Client: A phenylalanine stands out at the site on this target, a flavodoxin-like fold domain-containing protein from the Terrabacteria group.

The target sequence is: MNILVIQGHPDSKSFTRQNALAYYKKAKQQGNTVTIVDLSQSDFNPVLQYGYRQHMSDETYPKRVQQLIQQADHLVFFFPVWWSAEPAILKGLIDRVFTPGFAYKYDKDSGKQIKLLKGKTADIFMSSHAPSLFYKLGLNLVFRWKKLVLGYCGIKVKNVLILGSMDKAKDTAQRRQTFIQKCINTIKIL

The starting minibinder is: MMLDLILAAMKKSDPNYEKLKKAIEDLKDDDNFQDFYDDPEAFLKSRGFTDDDIAHLVRIADRL

The predicted pose of the binder on its target:
Amino acid sequence: MNILVIQGHPDSKSFTRQNALAYYKKAKQQGNTVTIVDLSQSDFNPVLQYGYRQHMSDETYPKRVQQLIQQADHLVFFFPVWWSAEPAILKGLIDRVFTPGFAYKYDKDSGKQIKLLKGKTADIFMSSHAPSLFYKLGLNLVFRWKKLVLGYCGIKVKNVLILGSMDKAKDTAQRRQTFIQKCINTIKIL
Amino acid sequence: MMLDLILAAMKKSDPNYEKLKKAIEDLKDDDNFQDFYDDPEAFLKSRGFTDDDIAHLVRIADRL
């Protein structure tokens, strides 16, 4: 299986990156073709200066990510929840990569939206200061990613895992390692 | 809130329908919302939801 890991934390020393790298390593050990987009090591402008009115001056990195997405069967997103949303760098990646003509288009006759990434699946692995149950029942972030970001482009979300209560009393090394193992265990059901 | 979408997906005959409707109304109050944010399990239990009821709400949310 061709797996694209998207590490969405800008800090190379983050738990998010630790988790993404552990997943990457295990998925490769299990015989998958695995590539990583690591936003702690990226160098692209995340500000979509012109919207989609015109191209930005350097499209190299976003076009490379588009090629990786085209080749992938399965996408795996790792990010912290900041302000009930994804980090700015990850939002910027989405804006620059999931573009009209690549991820979706509109039929010129009917105006109907056409999904260009059908057949692909994704998992979403998040960490958060709030309890995980709040993100399941209180916040629409999971719904937005499932239906309005990935689903909008035809990507079916298979698994969503959330490690809640980061930086609280129950945020222990063992609890973090257990969550990493939960994320790794999803590889076997791909 | 996902709770609003869950209520909309729930049959009015569900034994948790009226409890959920009241809990959603209570969450309009900022102090109640803060309690829910801080400890959603405790908040829901204080409104009469059992562990099984909460698991049911999560299953509905996952389906959406």
């Amino acid at each position: 299986m061709n797996i694209l890991v998207i590490q969405g934390h800008p800090d190379s020393k983050s738990f998010t990156r630790q988790n993404a790298l552990a997943y990457y390593k295990k998925a490769k050990q299990q015989g998958n073709t695995v590539t990583i987009v690591d936003l702690s090591q990226s160098d692209f402008n995340p500000v979509l200066q012109y919207g989609y009115r015109q191209h930005m001056s350097d499209e190299t990195y976003p076009k490379r990510v588009q090629q990786l997405i085209q080749q992938a069967d399965h996408l795996v997103f790792f990010f912290p929840v900041w302000w009930s949303a994804e980090p700015a760098i990850l939002k910027g990646l989405i804006d620059r990569v999931f573009t009209p003509g690549f991820a979706y288009k509109y039929d010129k006759d009917s105006g109907k939206q056409i999904k260009l990434l059908k057949g692909k699946t994704a998992d979403i692995f998040m960490s958060s200061h709030a309890p995980s149950l709040f993100y399941k029942l209180g916040l629409n972030l999971v719904f937005r990613w499932k239906k309005l970001v990935l689903g909008y482009c035809g990507i079916k979300v298979k698994n969503v895992l959330i490690l809640g209560s980061m930086d609280k009393a129950k945020d222990t090394a063992q609890r973090r390692q257990t969550f990493i193992q939960k994320c790794i265990n999803t590889i076997k059901i791909l | 809130m996902m709770l609003d979408l869950i209520l909309a997906a729930m049959k009015k005959s569900d034994p948790n329908y009226e409890k959920l409707k009241k809990a959603i109304e209570d969450l309009k109050d900022d102090d109640n919302f803060q309690d829910f944010y801080d400890d959603p399990e405790a908040f829901l239990k204080s409104r009469g939801f059992t562990d099984d009821d909460i698991a049911h709400l999560v299953r509905i949310a996952d389906r959406l």

How do they meet?

Consultant: That phenylalanine, target F134, forms a hydrophobic patch with L133 and L137, and binder F33, F36, Y37 and P40 gather around it. The binder's first helix lies against target L137, N140 and F143. The binder has 64 residues, so all higher numbers belong to the target. Every structure and binding effect here comes from computation, with no measurement behind it.

Client: Call the best design so far the template. What happens to the starting one with L5->A and L57->H?

Consultant: Binder L5 rests on target F143, while L57 only grazes L137. Predicted binding is weaker. The model cannot place this design reliably, so its contacts are unknown, but a shorter side chain and a more polar one may cover the hydrophobic surface less well.

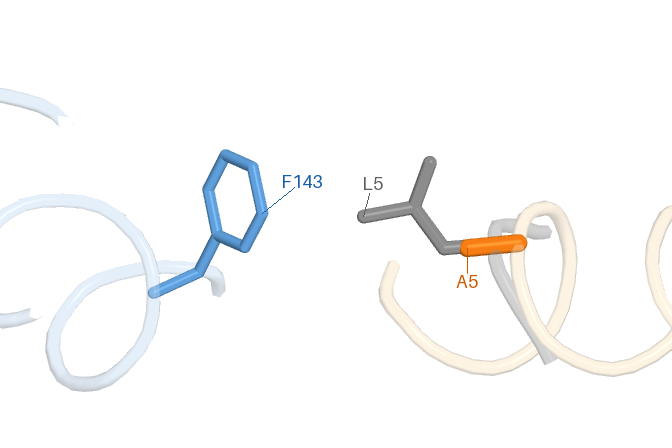
Binder L5->A beside target F143, with the old side chain gray, the new one orange and the target blue. In every panel, a dashed line is a polar contact in that particular model; only those that persist from model to model count as bonds in the text.

Client: What about L5->V, F36->K and Y37->D?

Consultant: L5 touches target F143, F36 spans F134, L137 and G138, and Y37 meets A130 and F134. The combination is predicted to be severely damaging. No dependable bound structure emerges. Trading two aromatic rings for charges probably suits this patch poorly, since charged groups are costly to remove from water.

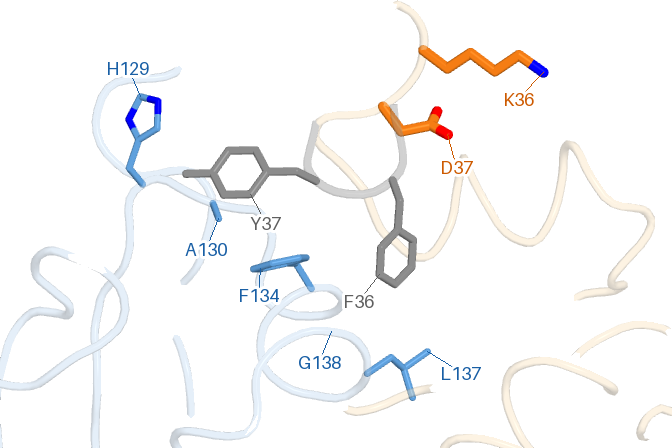
Binder F36->K and Y37->D, laid onto the earlier pose, near target A130, F134, L137 and G138.

Client: And L5->R, Y37->R, S46->E and T50->S?

Consultant: L5 and Y37 have the contacts just described, while S46 and T50 have no stable ones. Predicted affinity rises, and this design becomes the template. R5 still lies on target F143 and adds a hydrogen bond to N140, while R37 keeps F134 but loses A130. Arginine's hydrocarbon stem can pack while its tip reaches a polar partner, which may explain the gain, though no replacement is tested alone.

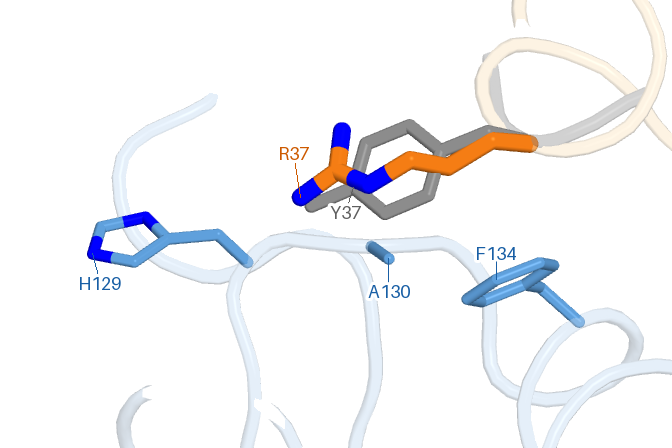
Binder Y37->R beside target H129, A130 and F134.

Client: How does that template take F36->W with D62->A?

Consultant: F36 covers target F134, L137 and G138, and the backbone of D62 hydrogen-bonds to K146. The pair is computed to be unfavorable. Both new residues keep those contacts, but the R5 bond to N140 disappears, F33 leaves F134, and M2 replaces M1 against G138. The bulkier ring may be shifting its neighbors.

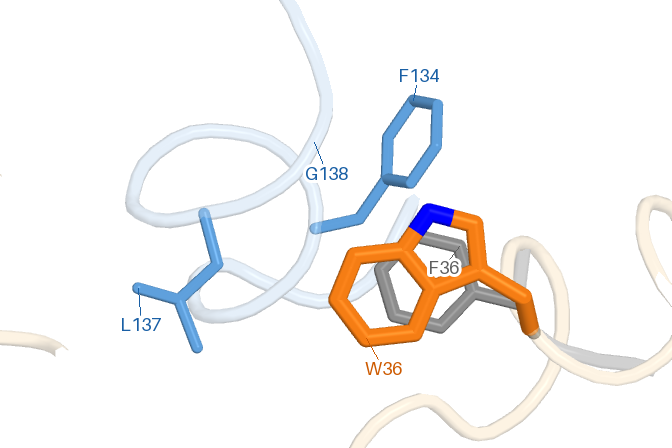
Binder F36->W beside target F134, L137 and G138.

Client: What do F33->Y and D35->N do?

Consultant: F33 leans on target F134, and D35 has no lasting contact. Predicted binding is essentially unchanged, so the template stays. Y33 meets F134 as before and N35 remains uninvolved, suggesting that the added hydroxyl fits but contributes little in this design.

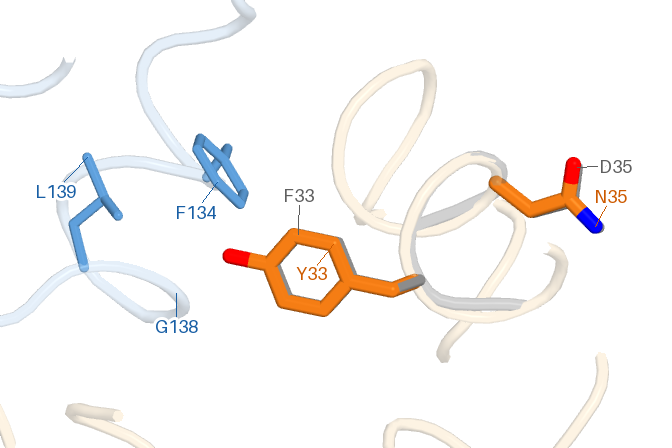
Binder F33->Y and D35->N with target F134, G138 and L139.

Client: Suppose the replacements are L3->I, R5->E and A61->N.

Consultant: L3 holds target L137 through packing and a backbone hydrogen bond, R5 engages N140 and F143, and A61 brushes K136 and L137. This design is less likely to bind, by the model. Its placement is uncertain. Glutamate may be unable to reproduce arginine's reach and bonding, and isoleucine branches closer to the backbone than leucine, but the causes cannot be separated.

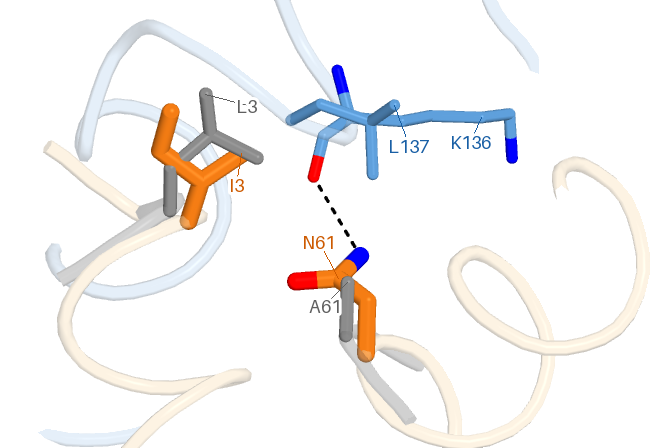
Binder L3->I and A61->N near target K136 and L137.

Client: How about F36->N, R37->F, D38->L and V58->I?

Consultant: F36 and R37 share target F134, F36 and V58 share L137, and D38 just reaches P131. Predicted affinity falls sharply, and the model settles on no clear arrangement. A small, polar asparagine in place of the central ring is a plausible cause, and a new ring at 37 does not rescue the combination.

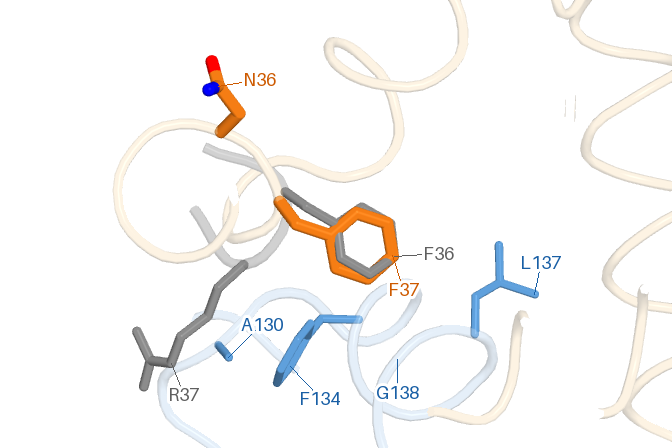
Binder R37->F and F36->N, laid onto the earlier pose, with target A130, F134, L137 and G138.

Client: What comes of R37->I, P40->I, L57->T and A61->S?

Consultant: R37 contacts target F134, and P40 nestles among P131, L133 and F134. L57 lies against L137, with A61 at the edge of K136 and L137. These are computed to be strongly unfavorable. There is no trustworthy complex to inspect, but isoleucine may fit badly where the compact proline sits, and threonine offers L137 less hydrophobic surface.

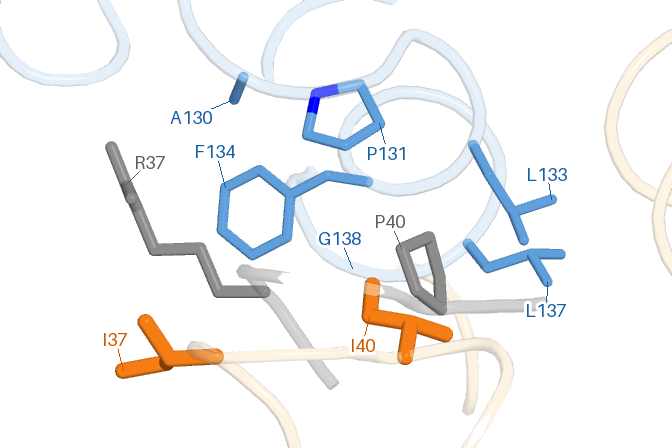
Binder P40->I and R37->I near target A130, P131, L133 and F134.

Client: And M2->Q, L3->A, D38->S and A61->R?

Consultant: M2 lies across target L137 and F143, L3 also covers L137, and both make backbone hydrogen bonds. D38 and A61 touch the target only lightly. Predicted binding is weaker for this design. Q2 and A3 keep the backbone bonds, and R61 bonds to the backbone of K136. However, position 2 loses F143, positions 3 and 58 stop packing against L137, and the bonds from R5 and D62 vanish. The new polar contacts apparently cannot repay those losses.

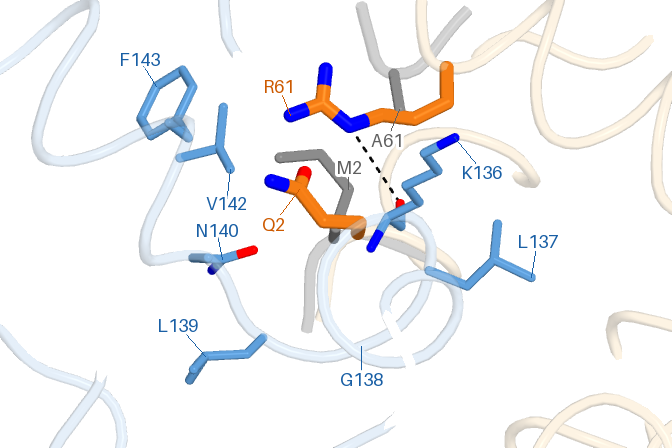
Binder M2->Q and A61->R with target K136, L137, G138, N140 and F143.

Client: What if F33->E is paired with F36->L?

Consultant: Both rings press on target F134, and F36 extends to L137 and G138. The pair is predicted to be damaging. E33 makes no sustained contact and L36 reaches only F134, although the backbone of binder L64 gains a bond to K147. Reduced coverage of the patch is the likely cost.

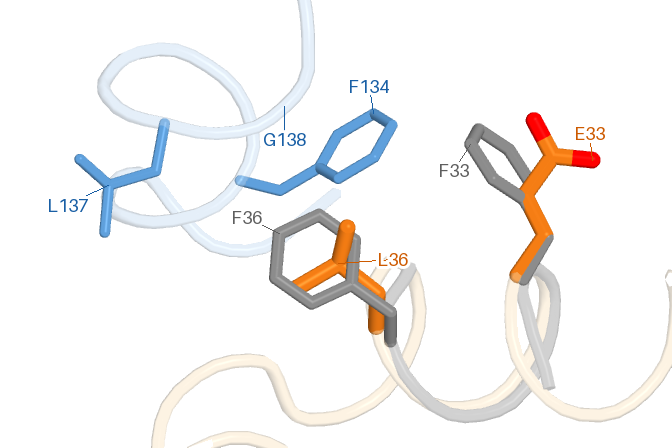
Binder F36->L and F33->E beside target F134, L137 and G138.

Client: How do D30->P, F33->Y and F43->V fare?

Consultant: Of the three, only F33 consistently touches the target, at F134. Predicted binding is much stronger, making this the new template. Y33 keeps F134 and hydrogen-bonds to the backbone of G138. Binder M2 gains a backbone bond to L137 and R37 reaches A130, while V58 slips off L137. The same tyrosine brings no gain alongside D35->N, so P30 or V43 may adjust the binder's fold and bring the hydroxyl into position.

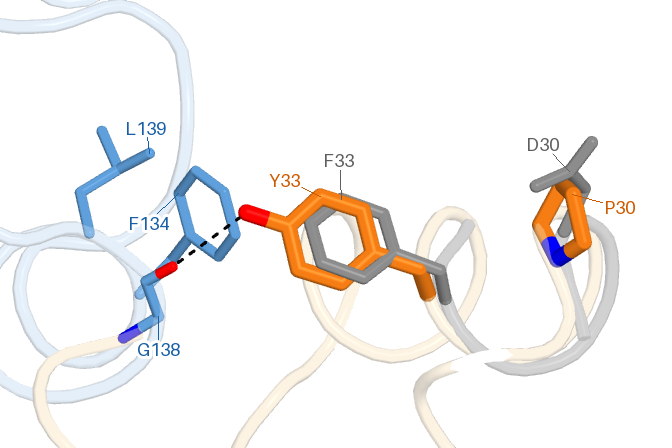
Binder F33->Y and D30->P with target F134, G138 and L139.

Client: What about D4->E, R5->L, Y33->F and R37->Y?

Consultant: D4 has no regular partner, R5 bonds to target N140, Y33 bonds to G138, and R37 covers A130 and F134. The design is far less likely to bind, by the model. F33 and Y37 preserve the packing, but both of those hydrogen bonds go, L5 loses hold of the target, and M2 loses its backbone bond to L137. Added packing from L57 and V58 does not compensate, suggesting that the polar anchors matter.

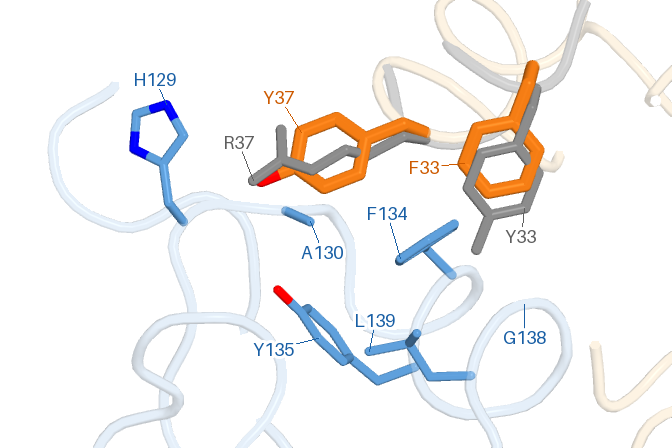
Binder R37->Y and Y33->F near target A130, F134 and G138.

Client: And L3->Q, R5->E and L57->Q?

Consultant: L3 sits on target L137, L57 skims it, and R5 bridges N140 and F143. Predicted affinity falls steeply. No reliable binding geometry results, but polar glutamines are probably poor company for L137, and glutamate again removes arginine's hydrogen-bond donors.

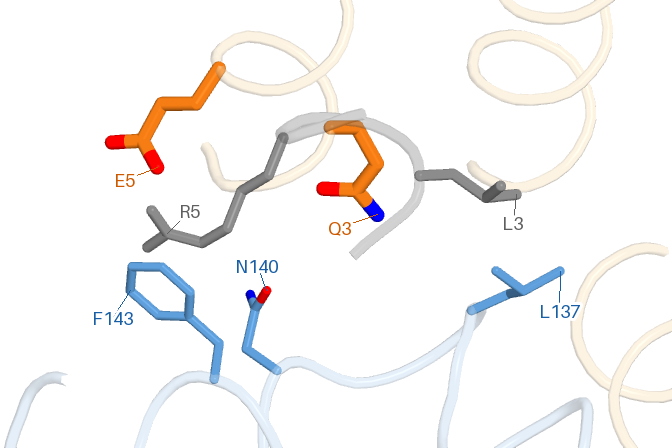
Binder R5->E and L3->Q, laid onto the earlier pose, with target L137, N140 and F143.

Client: What happens with F36->M, R37->A, L57->I and A61->L?

Consultant: F36 and R37 flank target F134, while L57 and A61 make glancing contact around L137. This set is computed to be highly unfavorable, and its bound position is unresolved. Methionine lacks a flat ring and alanine lacks a long stem, so F134 may be left poorly covered even though all the new residues are nonpolar.

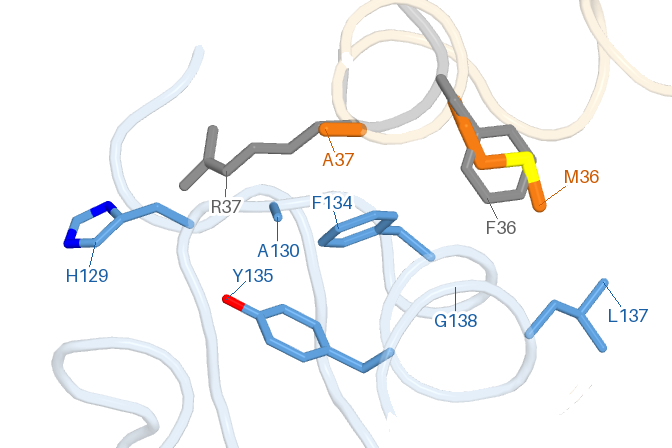
Binder R37->A and F36->M near target A130, F134, L137 and G138.

Client: How about D4->E with I6->V?

Consultant: D4 has no persistent target contact, and I6 scarcely reaches L137. The pair is predicted to be advantageous and is carried into the template. Neither new residue holds the target, but binder V58 returns to L137. A small repacking of the helices could be responsible, as direct contacts at 4 and 6 do not explain it.

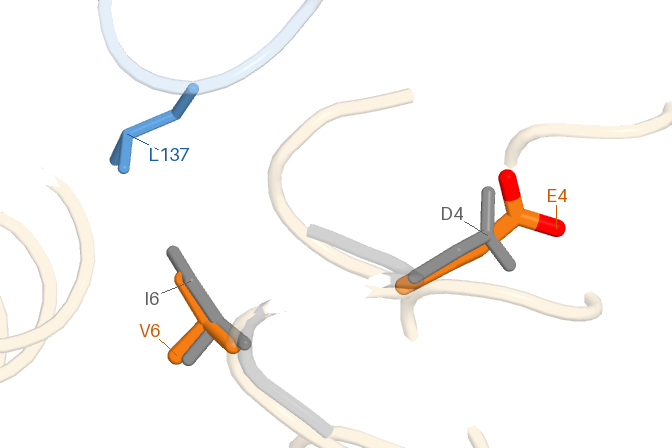
Binder I6->V and D4->E with target L137.

Client: What do M1->Y, L3->M, Y33->H and R37->Y give?

Consultant: M1 touches target G138, L3 holds L137, Y33 links F134 and G138, and R37 meets A130 and F134. Predicted binding is much weaker. The new residues retain the packing, but H33 lacks the bond to G138, and F36 loses contact there too. Histidine may be too short to reach. A new salt bridge from D62 to K136 and a backbone bond from M2 to G138 do not offset the changes.

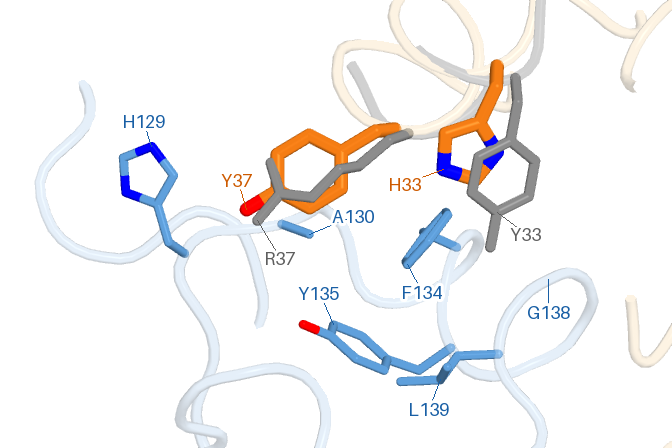
Binder R37->Y and Y33->H near target A130, F134 and G138.

Client: And R5->T, Y33->F, P40->L and V58->L?

Consultant: R5 and Y33 bond to target N140 and G138 respectively, P40 fits against P131, L133 and F134, and V58 meets L137. Together these are predicted to be very damaging. The model finds no convincing complex. Losing the hydroxyl, shortening position 5 and crowding the proline's site could all contribute.

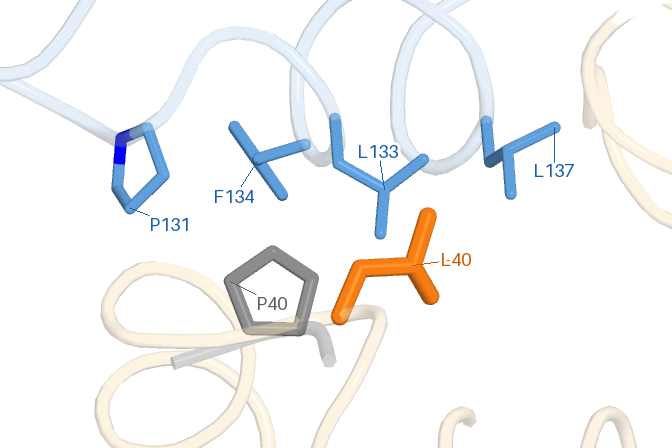
Binder P40->L, laid onto the earlier pose, with target P131, L133, F134 and L137.

Client: Which design comes out best overall?

Consultant: It is the template carrying D4->E, L5->R, I6->V, D30->P, F33->Y, Y37->R, F43->V, S46->E and T50->S. Its predicted binding is much stronger than the starting design's, and its interface is modelled with confidence.

Its sequence is: MMLERVLAAMKKSDPNYEKLKKAIEDLKDPDNYQDFRDDPEAVLKERGFSDDDIAHLVRIADRL

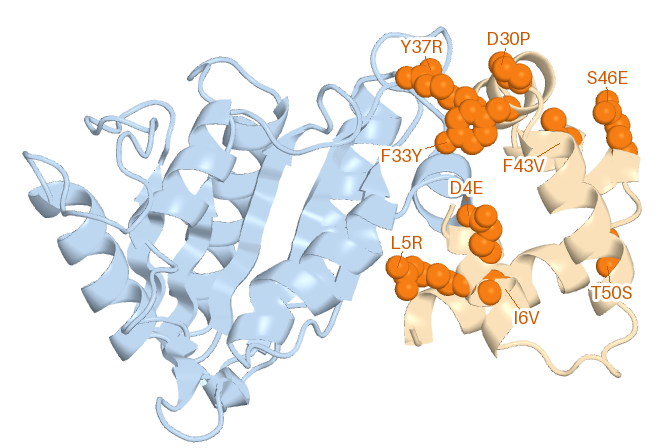
The whole final complex, with the target pale blue, the binder pale orange and side chains that differ from the start as orange spheres.

Client: So what does this target want from a binder?

Consultant: The predictions favor close hydrophobic cover over target L133, F134 and L137. That means phenylalanine at binder position 36, compact proline at 40, and nonpolar M2 and L3, whose backbones also bond to L137, with support from I54, L57 and V58. At the rim they favor residues that both pack and hydrogen-bond: tyrosine at 33 for F134 and G138, and arginine at 5 for F143 and N140. Arginine at 37 covers A130 and F134, and positions outside the interface may help align all of these.

Designs fare worse when they put polar residues at 2, 3 or 36, resize the side chain at 36, replace P40, or give up the rim hydrogen bonds. Since the replacements come in groups, each single-position preference remains an inference.